# Fitting a nanobody to a DUF3467 domain protein

How do you get hold of a surface that mixes oily side chains, bare backbone and charges of both signs? That is the problem posed by our target, a DUF3467 domain-containing protein from unclassified Elusimicrobiota, at a site made of strands and flanking loops. All the structures and binding outcomes here are computed predictions rather than experimental measurements.

The target, possibly one domain of the protein: MNEPQPAPQTPPPTLEIEVDEAVARGQYANLAGISHGETEFLLDFLFLAPGQRKAKVHTRVISSPAHTKRFAAALAENIRRYEERFGPIRMMQPNQPPQPQEPQA

The starting nanobody: QVQLAETGGGLVQPGGARTLSCAASESILGMLAMGWYRQAPGKPRELVAEIFSFGIIQYGDSLKGRFTISRDNAANTVNLQMNNLAPEDTALYYCNAVTWRRHGGEDYWGQGTQVTVSS

The predicted pose of the binder on its target:
Amino acid sequence: MNEPQPAPQTPPPTLEIEVDEAVARGQYANLAGISHGETEFLLDFLFLAPGQRKAKVHTRVISSPAHTKRFAAALAENIRRYEERFGPIRMMQPNQPPQPQEPQA
Amino acid sequence: QVQLAETGGGLVQPGGARTLSCAASESILGMLAMGWYRQAPGKPRELVAEIFSFGIIQYGDSLKGRFTISRDNAANTVNLQMNNLAPEDTALYYCNAVTWRRHGGEDYWGQGTQVTVSS
Repeated sequence: MNEPQPAPQTPPPTLEIEVDEAVARGQYANLAGISHGETEFLLDFLFLAPGQRKAKVHTRVISSPAHTKRFAAALAENIRRYEERFGPIRMMQPNQPPQPQEPQA
Repeated sequence: QVQLAETGGGLVQPGGARTLSCAASESILGMLAMGWYRQAPGKPRELVAEIFSFGIIQYGDSLKGRFTISRDNAANTVNLQMNNLAPEDTALYYCNAVTWRRHGGEDYWGQGTQVTVSS
């Protein structure tokens, strides 16, 4: 009597993702430098304090051109979703005169 | 190589206004920073105004409130609006762009445009 043996049905382990405590705290960036060579992109994040002319790179991400292109698309999509929930992101030019605000409905 | 072309200089009466424009040969969206510096005869070059990639703006210490820097992404220019000009504003005004490289920024400069405030 030969029954086909069921294939092992234990799913492969899901991808486990861990975040070290130092990384989980995060770092604020208000300036970015983006550059590339033939085989890689650099995504550098910095914080420039008010009135200072020197900022240090606190985070450097290095990725392939293909991965960077997909990252850019994912970021754009996430921004679109944010604006759907919370309204358009205002990209004001500094030193603009105050504008009269219309009452919200 | 980034090429920068300044326009808008010339002779201005005291109290007058003038807008300088800097056209770049590459997209200004890719720059770490763009801005304006000036140099009067016998003085060191000084920062006038500069705008960074995330929109931070810095002005020279003595220039806040009279000068405004802005970007025009459609025209691919960085503009300096100068108001209430005085003879001490007479200088050669240079456009600057900073690109980003693995080891830091790399500066590019225009040829400069002269602003002369007659007394």

Numbering runs sequentially along each chain, with no antibody scheme. Mutations are always in the binder, and each variant is compared with the baseline, the best design so far.

## Leucine in place of Arg101, glutamine in place of Arg102

Here's my read on these CDR3 mutations: a predicted loss in affinity. They remove positive charge, but neither the start nor the variant can be placed reliably on the target, so contacts offer no explanation. We keep the starting design.

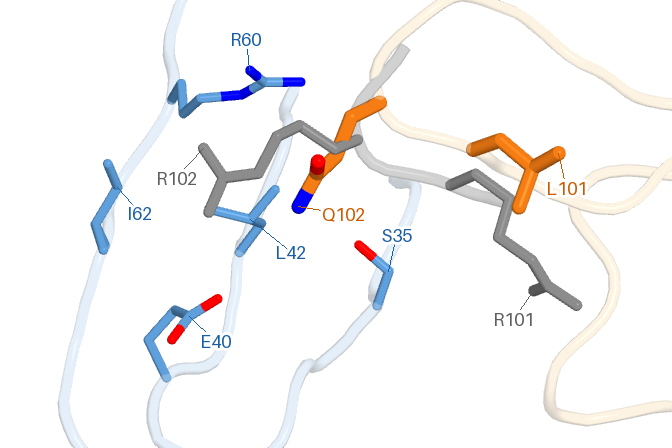
Leu101 and Gln102 near target Ser35, Leu42 and Arg60, with old side chains gray, new ones orange and target residues blue. In every panel, a dashed line is a polar contact in that particular model; the text follows the consensus of the predictions, so the two can differ.

## Asparagine in place of Ser53, lysine in place of Glu106

Predicted affinity after this pair: improved. A credible pose emerges, with Asn53 in CDR2 hydrogen-bonding to the backbone of target Ala32. An amide is a natural partner for exposed backbone. Lys106 in CDR3 makes no lasting contact, though its charge reversal could also matter. Both enter the baseline.

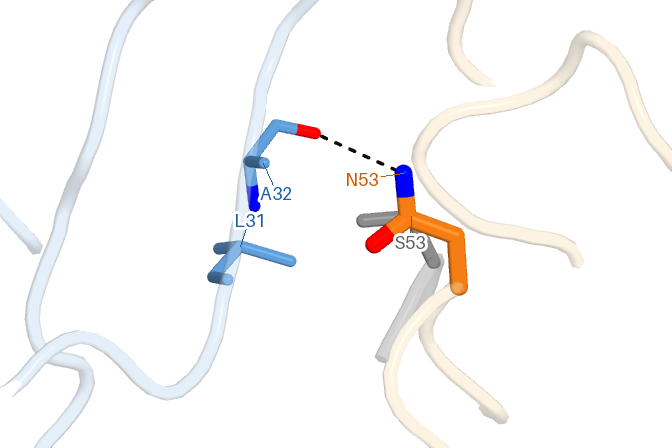
Asparagine in place of Ser53, beside target Leu31 and Ala32.

## Isoleucine in place of Met34, methionine in place of Phe54

Once these mutations are made, the binder is expected to grip more tightly. Position 34 in CDR1 stays off the target. Met54 in CDR2 lies against target Asn30, Leu31 and Ala32, as phenylalanine did, but the pose shifts. A flexible hydrophobic chain may fit this strand better, although Ile34 could act indirectly. We carry both forward.

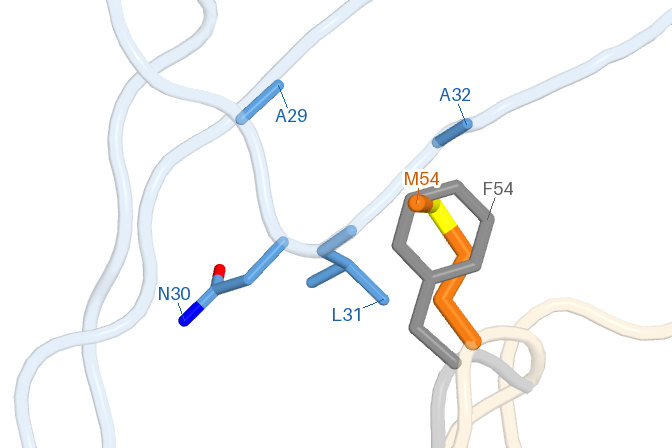
Methionine in place of Phe54, along target Asn30, Leu31 and Ala32.

## Lysine in place of Asn53, serine in place of Trp100

My read here: a large loss in predicted affinity. In the baseline, Trp100 of CDR3 covers target Gly33, Ile34, Asp44 and Val57 and hydrogen-bonds to Asp44. Serine cannot fill that space, and lysine removes the amide at 53. The pose becomes uncertain, and either mutation could be responsible.

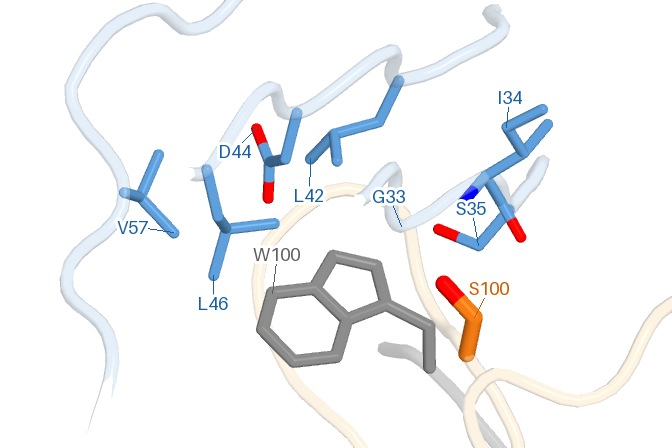
Serine in place of Trp100, laid onto the baseline pose near target Gly33, Ile34 and Asp44.

## Threonine in place of Ile56, lysine in place of Tyr59

Computed affinity after these CDR2 mutations: reduced. Ile56 rests against target Asn30 and Leu48, whereas threonine only grazes Asn30. Lys59 hydrogen-bonds to target Asn95, which tyrosine merely brushed, but binder Leu47 loses target Arg53. The new bond apparently cannot repay the lost packing, and the baseline stands.

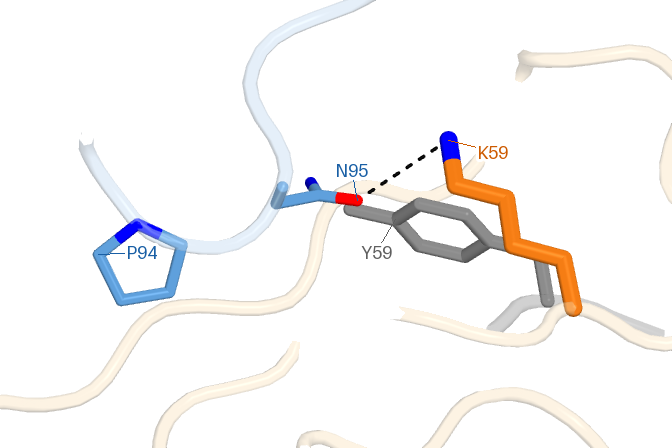
Lysine in place of Tyr59, near target Pro94 and Asn95.

## Phenylalanine in place of Leu32, arginine in place of Asn53, glutamine in place of Thr99, asparagine in place of Asp107

With these in place, the binder is predicted to grip more loosely. Phe32 in CDR1 extends its contact from target Leu31 to Ala32 and Gly33, and binder Trp100 gains target Leu46. However, Arg53 gives up the backbone bond and binder Ile56 loses target Leu48, which may outweigh those gains. Positions 99 and 107 in CDR3 stay clear of the target.

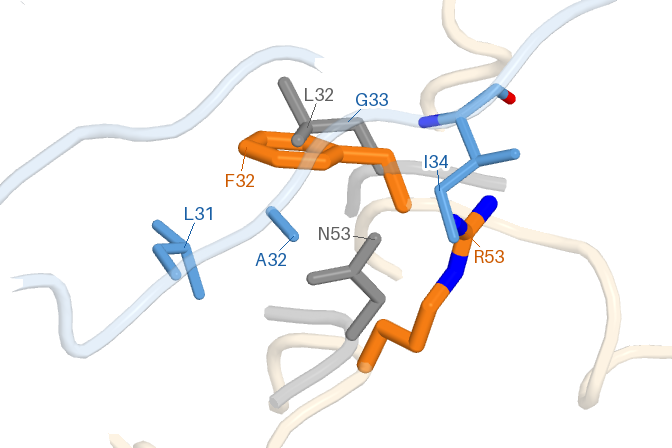
Phe32 and Arg53 of the binder, beside the target strand from Leu31 to Ile34.

## Methionine in place of Ile57, glutamate in place of Trp100

I read this pair as a steep drop in modelled affinity. Ile57 in CDR2 normally sits against target Pro94. Glutamate replaces tryptophan's ring and hydrogen-bond donor with a negative charge, where it would face target Asp44. That clash could explain why no dependable pose remains, though Met57 may contribute.

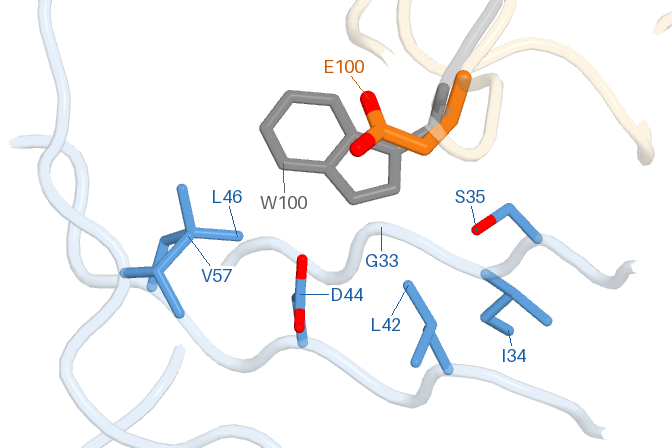
Glutamate in place of Trp100, near target Ile34, Asp44 and Val57.

## Alanine in place of Leu32, arginine in place of Asn53

Predicted affinity after these mutations: sharply reduced. The model no longer settles on a pose. Arg53 earlier kept one alongside Phe32 and other mutations, so perhaps trimming the contact with target Leu31 while also removing the amide leaves too little holding this strand.

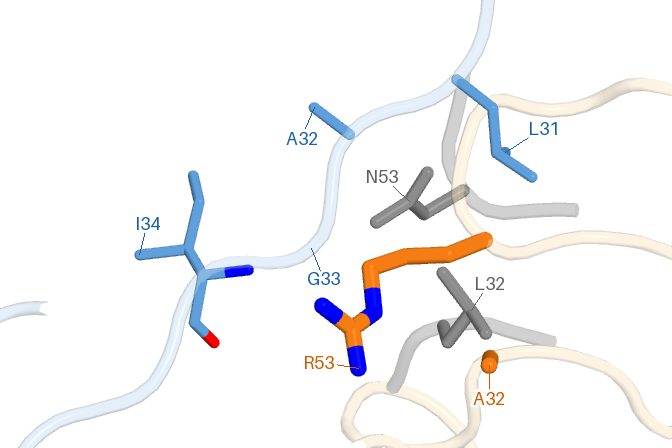
Ala32 and Arg53 of the binder, near target Leu31 to Ile34.

## Serine in place of Met54, threonine in place of Ile56

Once these are made, the modelled grip is far looser. Met54 and Ile56 together cover target Asn30, Leu31, Ala32 and Leu48, and small hydroxyl side chains offer much less hydrophobic surface. Thr56 previously left a pose standing and this pair does not, which casts suspicion on Ser54.

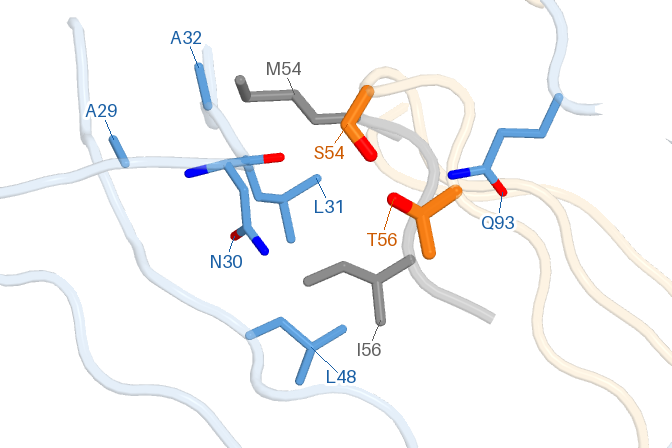
Ser54 and Thr56, near target Asn30, Leu31 and Leu48.

## Phenylalanine in place of Tyr59, tyrosine in place of Arg102

My read on this pair: binding is predicted to weaken. Phe59 reaches target Gln96 and Pro98. Arg102 touches target Leu42 and makes a backbone hydrogen bond with target Arg60, despite their like charges. Tyrosine keeps Leu42 and adds target Glu40 but loses that bond, which may count for more than relieving the repulsion.

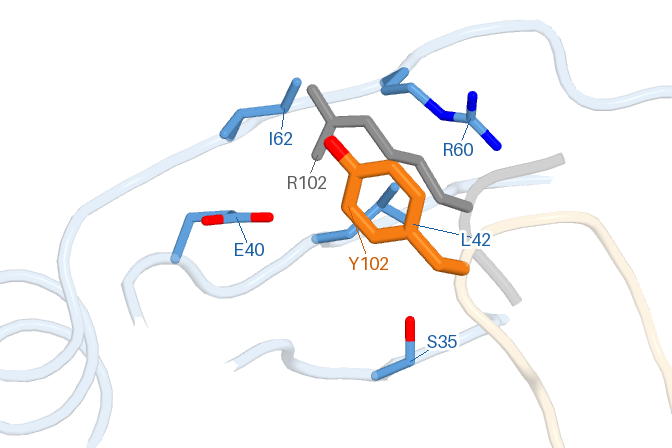
Tyrosine in place of Arg102, near target Glu40, Leu42 and Arg60.

## Glutamine in place of Glu50, phenylalanine in place of Tyr59

Expected affinity after these mutations: reduced. Glu50 in CDR2 forms a salt bridge with target Arg53. Neutral glutamine loses that contact, and binder Tyr37 and Gln58 lose their hydrogen bonds to the same arginine, which Phe59 only skims. The charge seems to organize a polar network, although Phe59 also appeared in the previous unsuccessful variant.

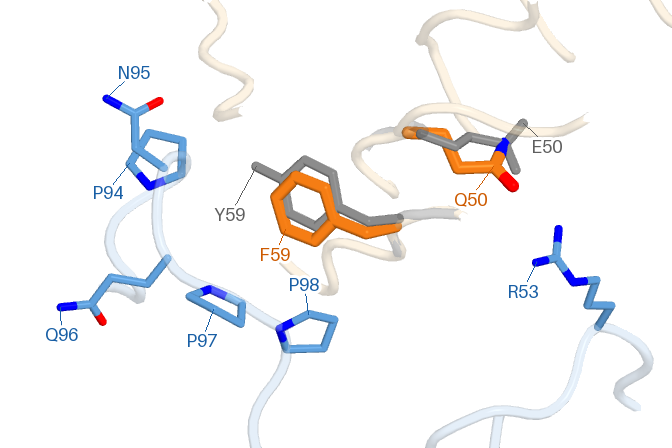
Gln50 and Phe59, with target Arg53 and the stretch from Pro94 to Pro98.

## Phenylalanine in place of Leu32, glutamate in place of Asn53

With these mutations, the binder is predicted to hold on more loosely. Phe32 again spreads along the strand, binder Trp100 gains target Leu46, and binder Ile56 trades target Leu48 for Leu31. Glu53 only brushes target Ala32. Neither charge at 53 preserves the backbone bond, though the accompanying Phe32 could share the blame.

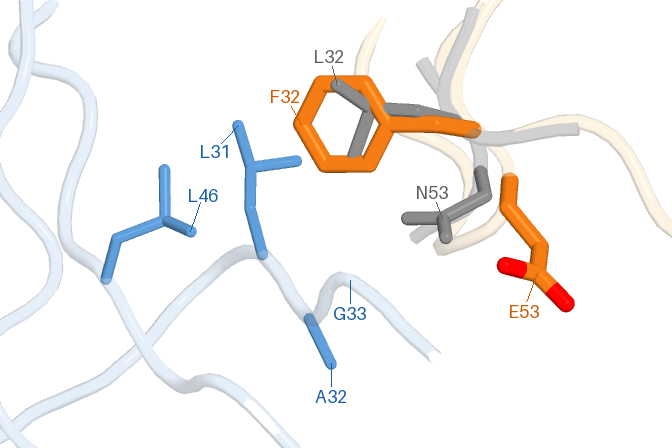
Phe32 and Glu53, near target Leu31, Ala32 and Gly33.

## Phenylalanine in place of Asn53, threonine in place of Met54

Here my read is a major loss in computed affinity. Phenylalanine's side chain cannot hydrogen-bond to target Ala32, and threonine is short and polar where methionine lay along the strand. Neighboring holds are plausibly weakened together, and the pose is left unresolved.

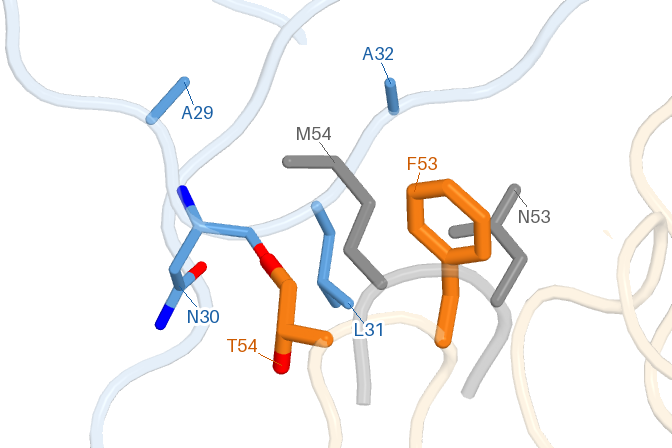
Phe53 and Thr54, beside target Ala29 to Ala32.

## Leucine in place of Met31, serine in place of Leu32, phenylalanine in place of Ile57, serine in place of His103

Computed affinity after this set: improved. Where Ile57 met only target Pro94, Phe57 also reaches Met92 and Gln93, and aromatic rings suit proline and methionine. Ser32 swaps leucine's contact with target Leu31 for a light touch along the strand, so bulk there seems dispensable. Binder Trp100 exchanges target Val57 for Leu46, while positions 31 and 103 stay off the target. Phe57 is an appealing explanation, but it is never tested alone. All four join the baseline.

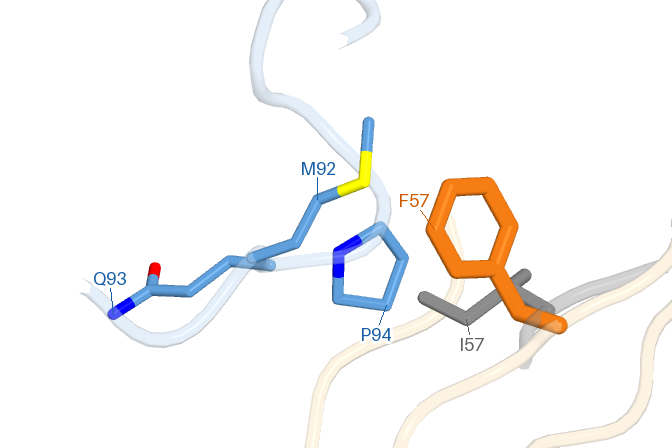
Phenylalanine in place of Ile57, against target Met92, Gln93 and Pro94.

## Valine in place of Ile56, glutamate in place of Arg101

Once these are made, the grip is expected to loosen. Valine, one carbon shorter, keeps target Asn30 but loses Leu48, and binder Gln58 drops its bond to target Arg53. Position 101 grazes target Ser35 and Arg60 with either charge. As with threonine, reach at 56 looks like the issue, so we keep the baseline.

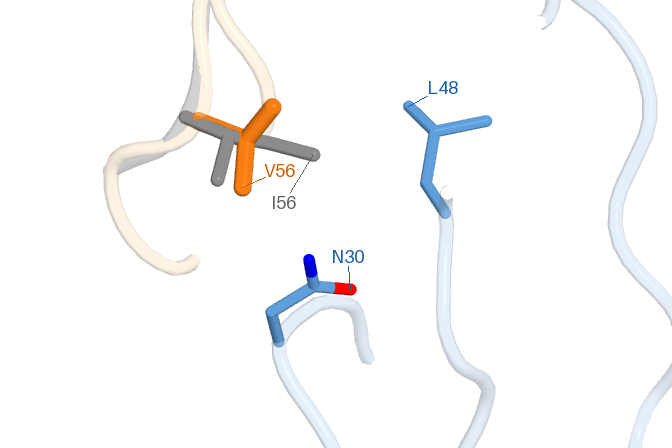
Valine in place of Ile56, with target Asn30 and Leu48.

## Serine in place of Ile56, glycine in place of Tyr59, tyrosine in place of Arg101, methionine in place of Arg102

My read on this set: binding is predicted to be much weaker. No convincing pose survives. Tyr59 and Arg101 make only glancing contacts in the baseline, so the likelier costs are at Ile56, with its hold on target Leu48, and Arg102, with its contacts to target Leu42 and Arg60.

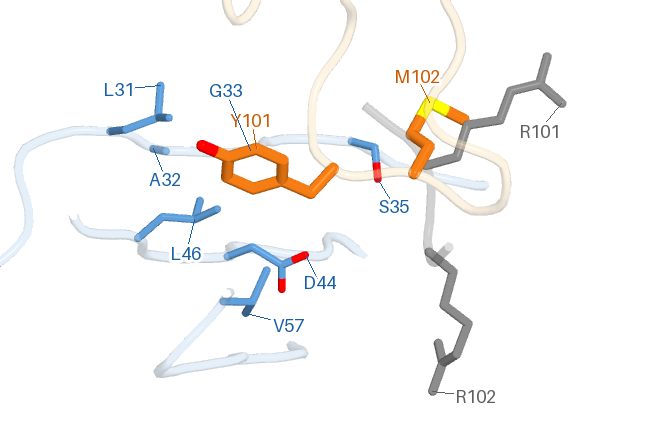
Tyr101 and Met102, laid onto the baseline pose, with target Ser35, Asp44 and Leu46.

## Arginine in place of Gly55, tyrosine in place of Phe57, phenylalanine in place of Gln58, lysine in place of Arg102

Predicted affinity after these mutations: greatly reduced. The variant cannot be positioned with confidence. Phe58 cannot reproduce glutamine's hydrogen bonding to target Arg53 and the Gln52 backbone, and replacing Gly55, which has no stable contact, may strain CDR2. Even the conservative swaps at 57 and 102 alter contacting residues, so the cause stays open.

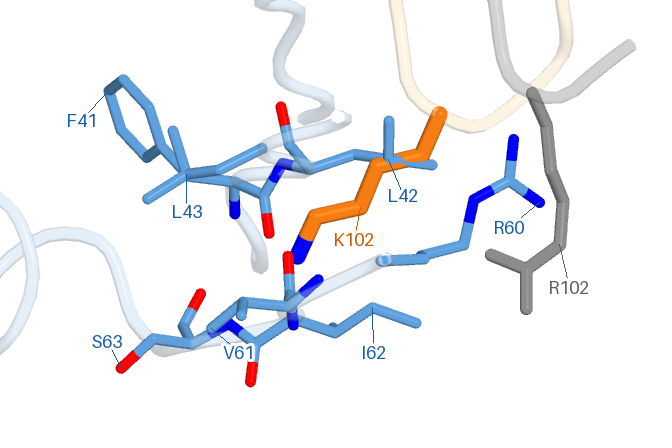
Lysine in place of Arg102, laid onto the baseline pose near target Leu42, Arg60 and Ile62.

## Aspartate in place of Phe52, arginine in place of Tyr59

With this pair, the binder is expected to grip far more loosely. Phe52 in CDR2 nestles against target Leu31 and Leu48, while Tyr59 just brushes target Pro94. Burying a carboxylate against leucines is costly, so Asp52 is the likelier reason that the pose becomes unreliable.

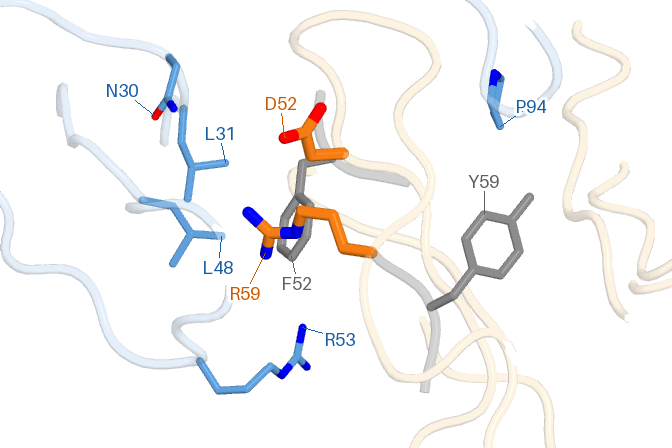
Asp52 and Arg59, laid onto the baseline pose near target Leu31, Leu48 and Pro94.

## What this target wants

The best design carries Leu31, Ser32, Ile34, Asn53, Met54, Phe57, Ser103 and Lys106. It is predicted to bind far better than the start, with moderate confidence in the modelled interface.

Its sequence: QVQLAETGGGLVQPGGARTLSCAASESILGLSAIGWYRQAPGKPRELVAEIFNMGIFQYGDSLKGRFTISRDNAANTVNLQMNNLAPEDTALYYCNAVTWRRSGGKDYWGQGTQVTVSS

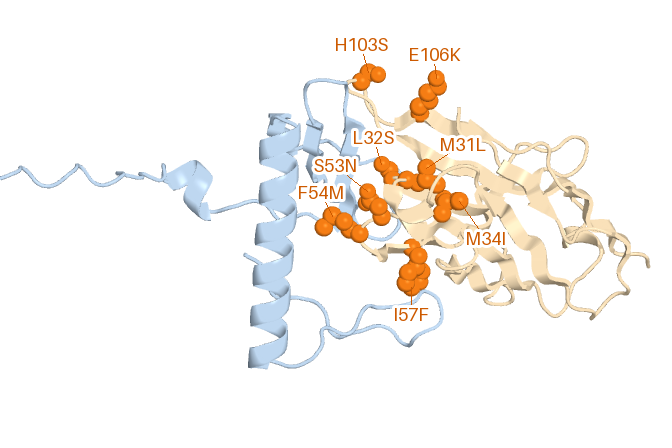
The final complex, with the target pale blue, the binder pale orange and side chains that differ from the start as orange spheres.

Mutations always came in groups, so preferences at single positions are inferences. The predictions favor an interface led by CDR2, with sizeable hydrophobic side chains at Phe52, Met54 and Ile56 covering target Asn30 to Ala32 and Leu48. Beside them, they favor the amide of Asn53 for the target's Ala32 backbone, and the ring of Phe57 against target Met92 to Pro94, where binder Ile51 and Ile69 add support.

Target Arg53 appears to want the negative charge of binder Glu50, with hydrogen bonds from Tyr37 and Gln58. In CDR3, the models favor Trp100, which combines a broad ring with a donor for target Asp44, and Arg102 against target Leu42 and Arg60.

The predictions argue against shortening the hydrophobic side chains at 54 and 56, putting acids at 52 or 100, neutralizing Glu50, and trading the amide at 53 for charge or bulk.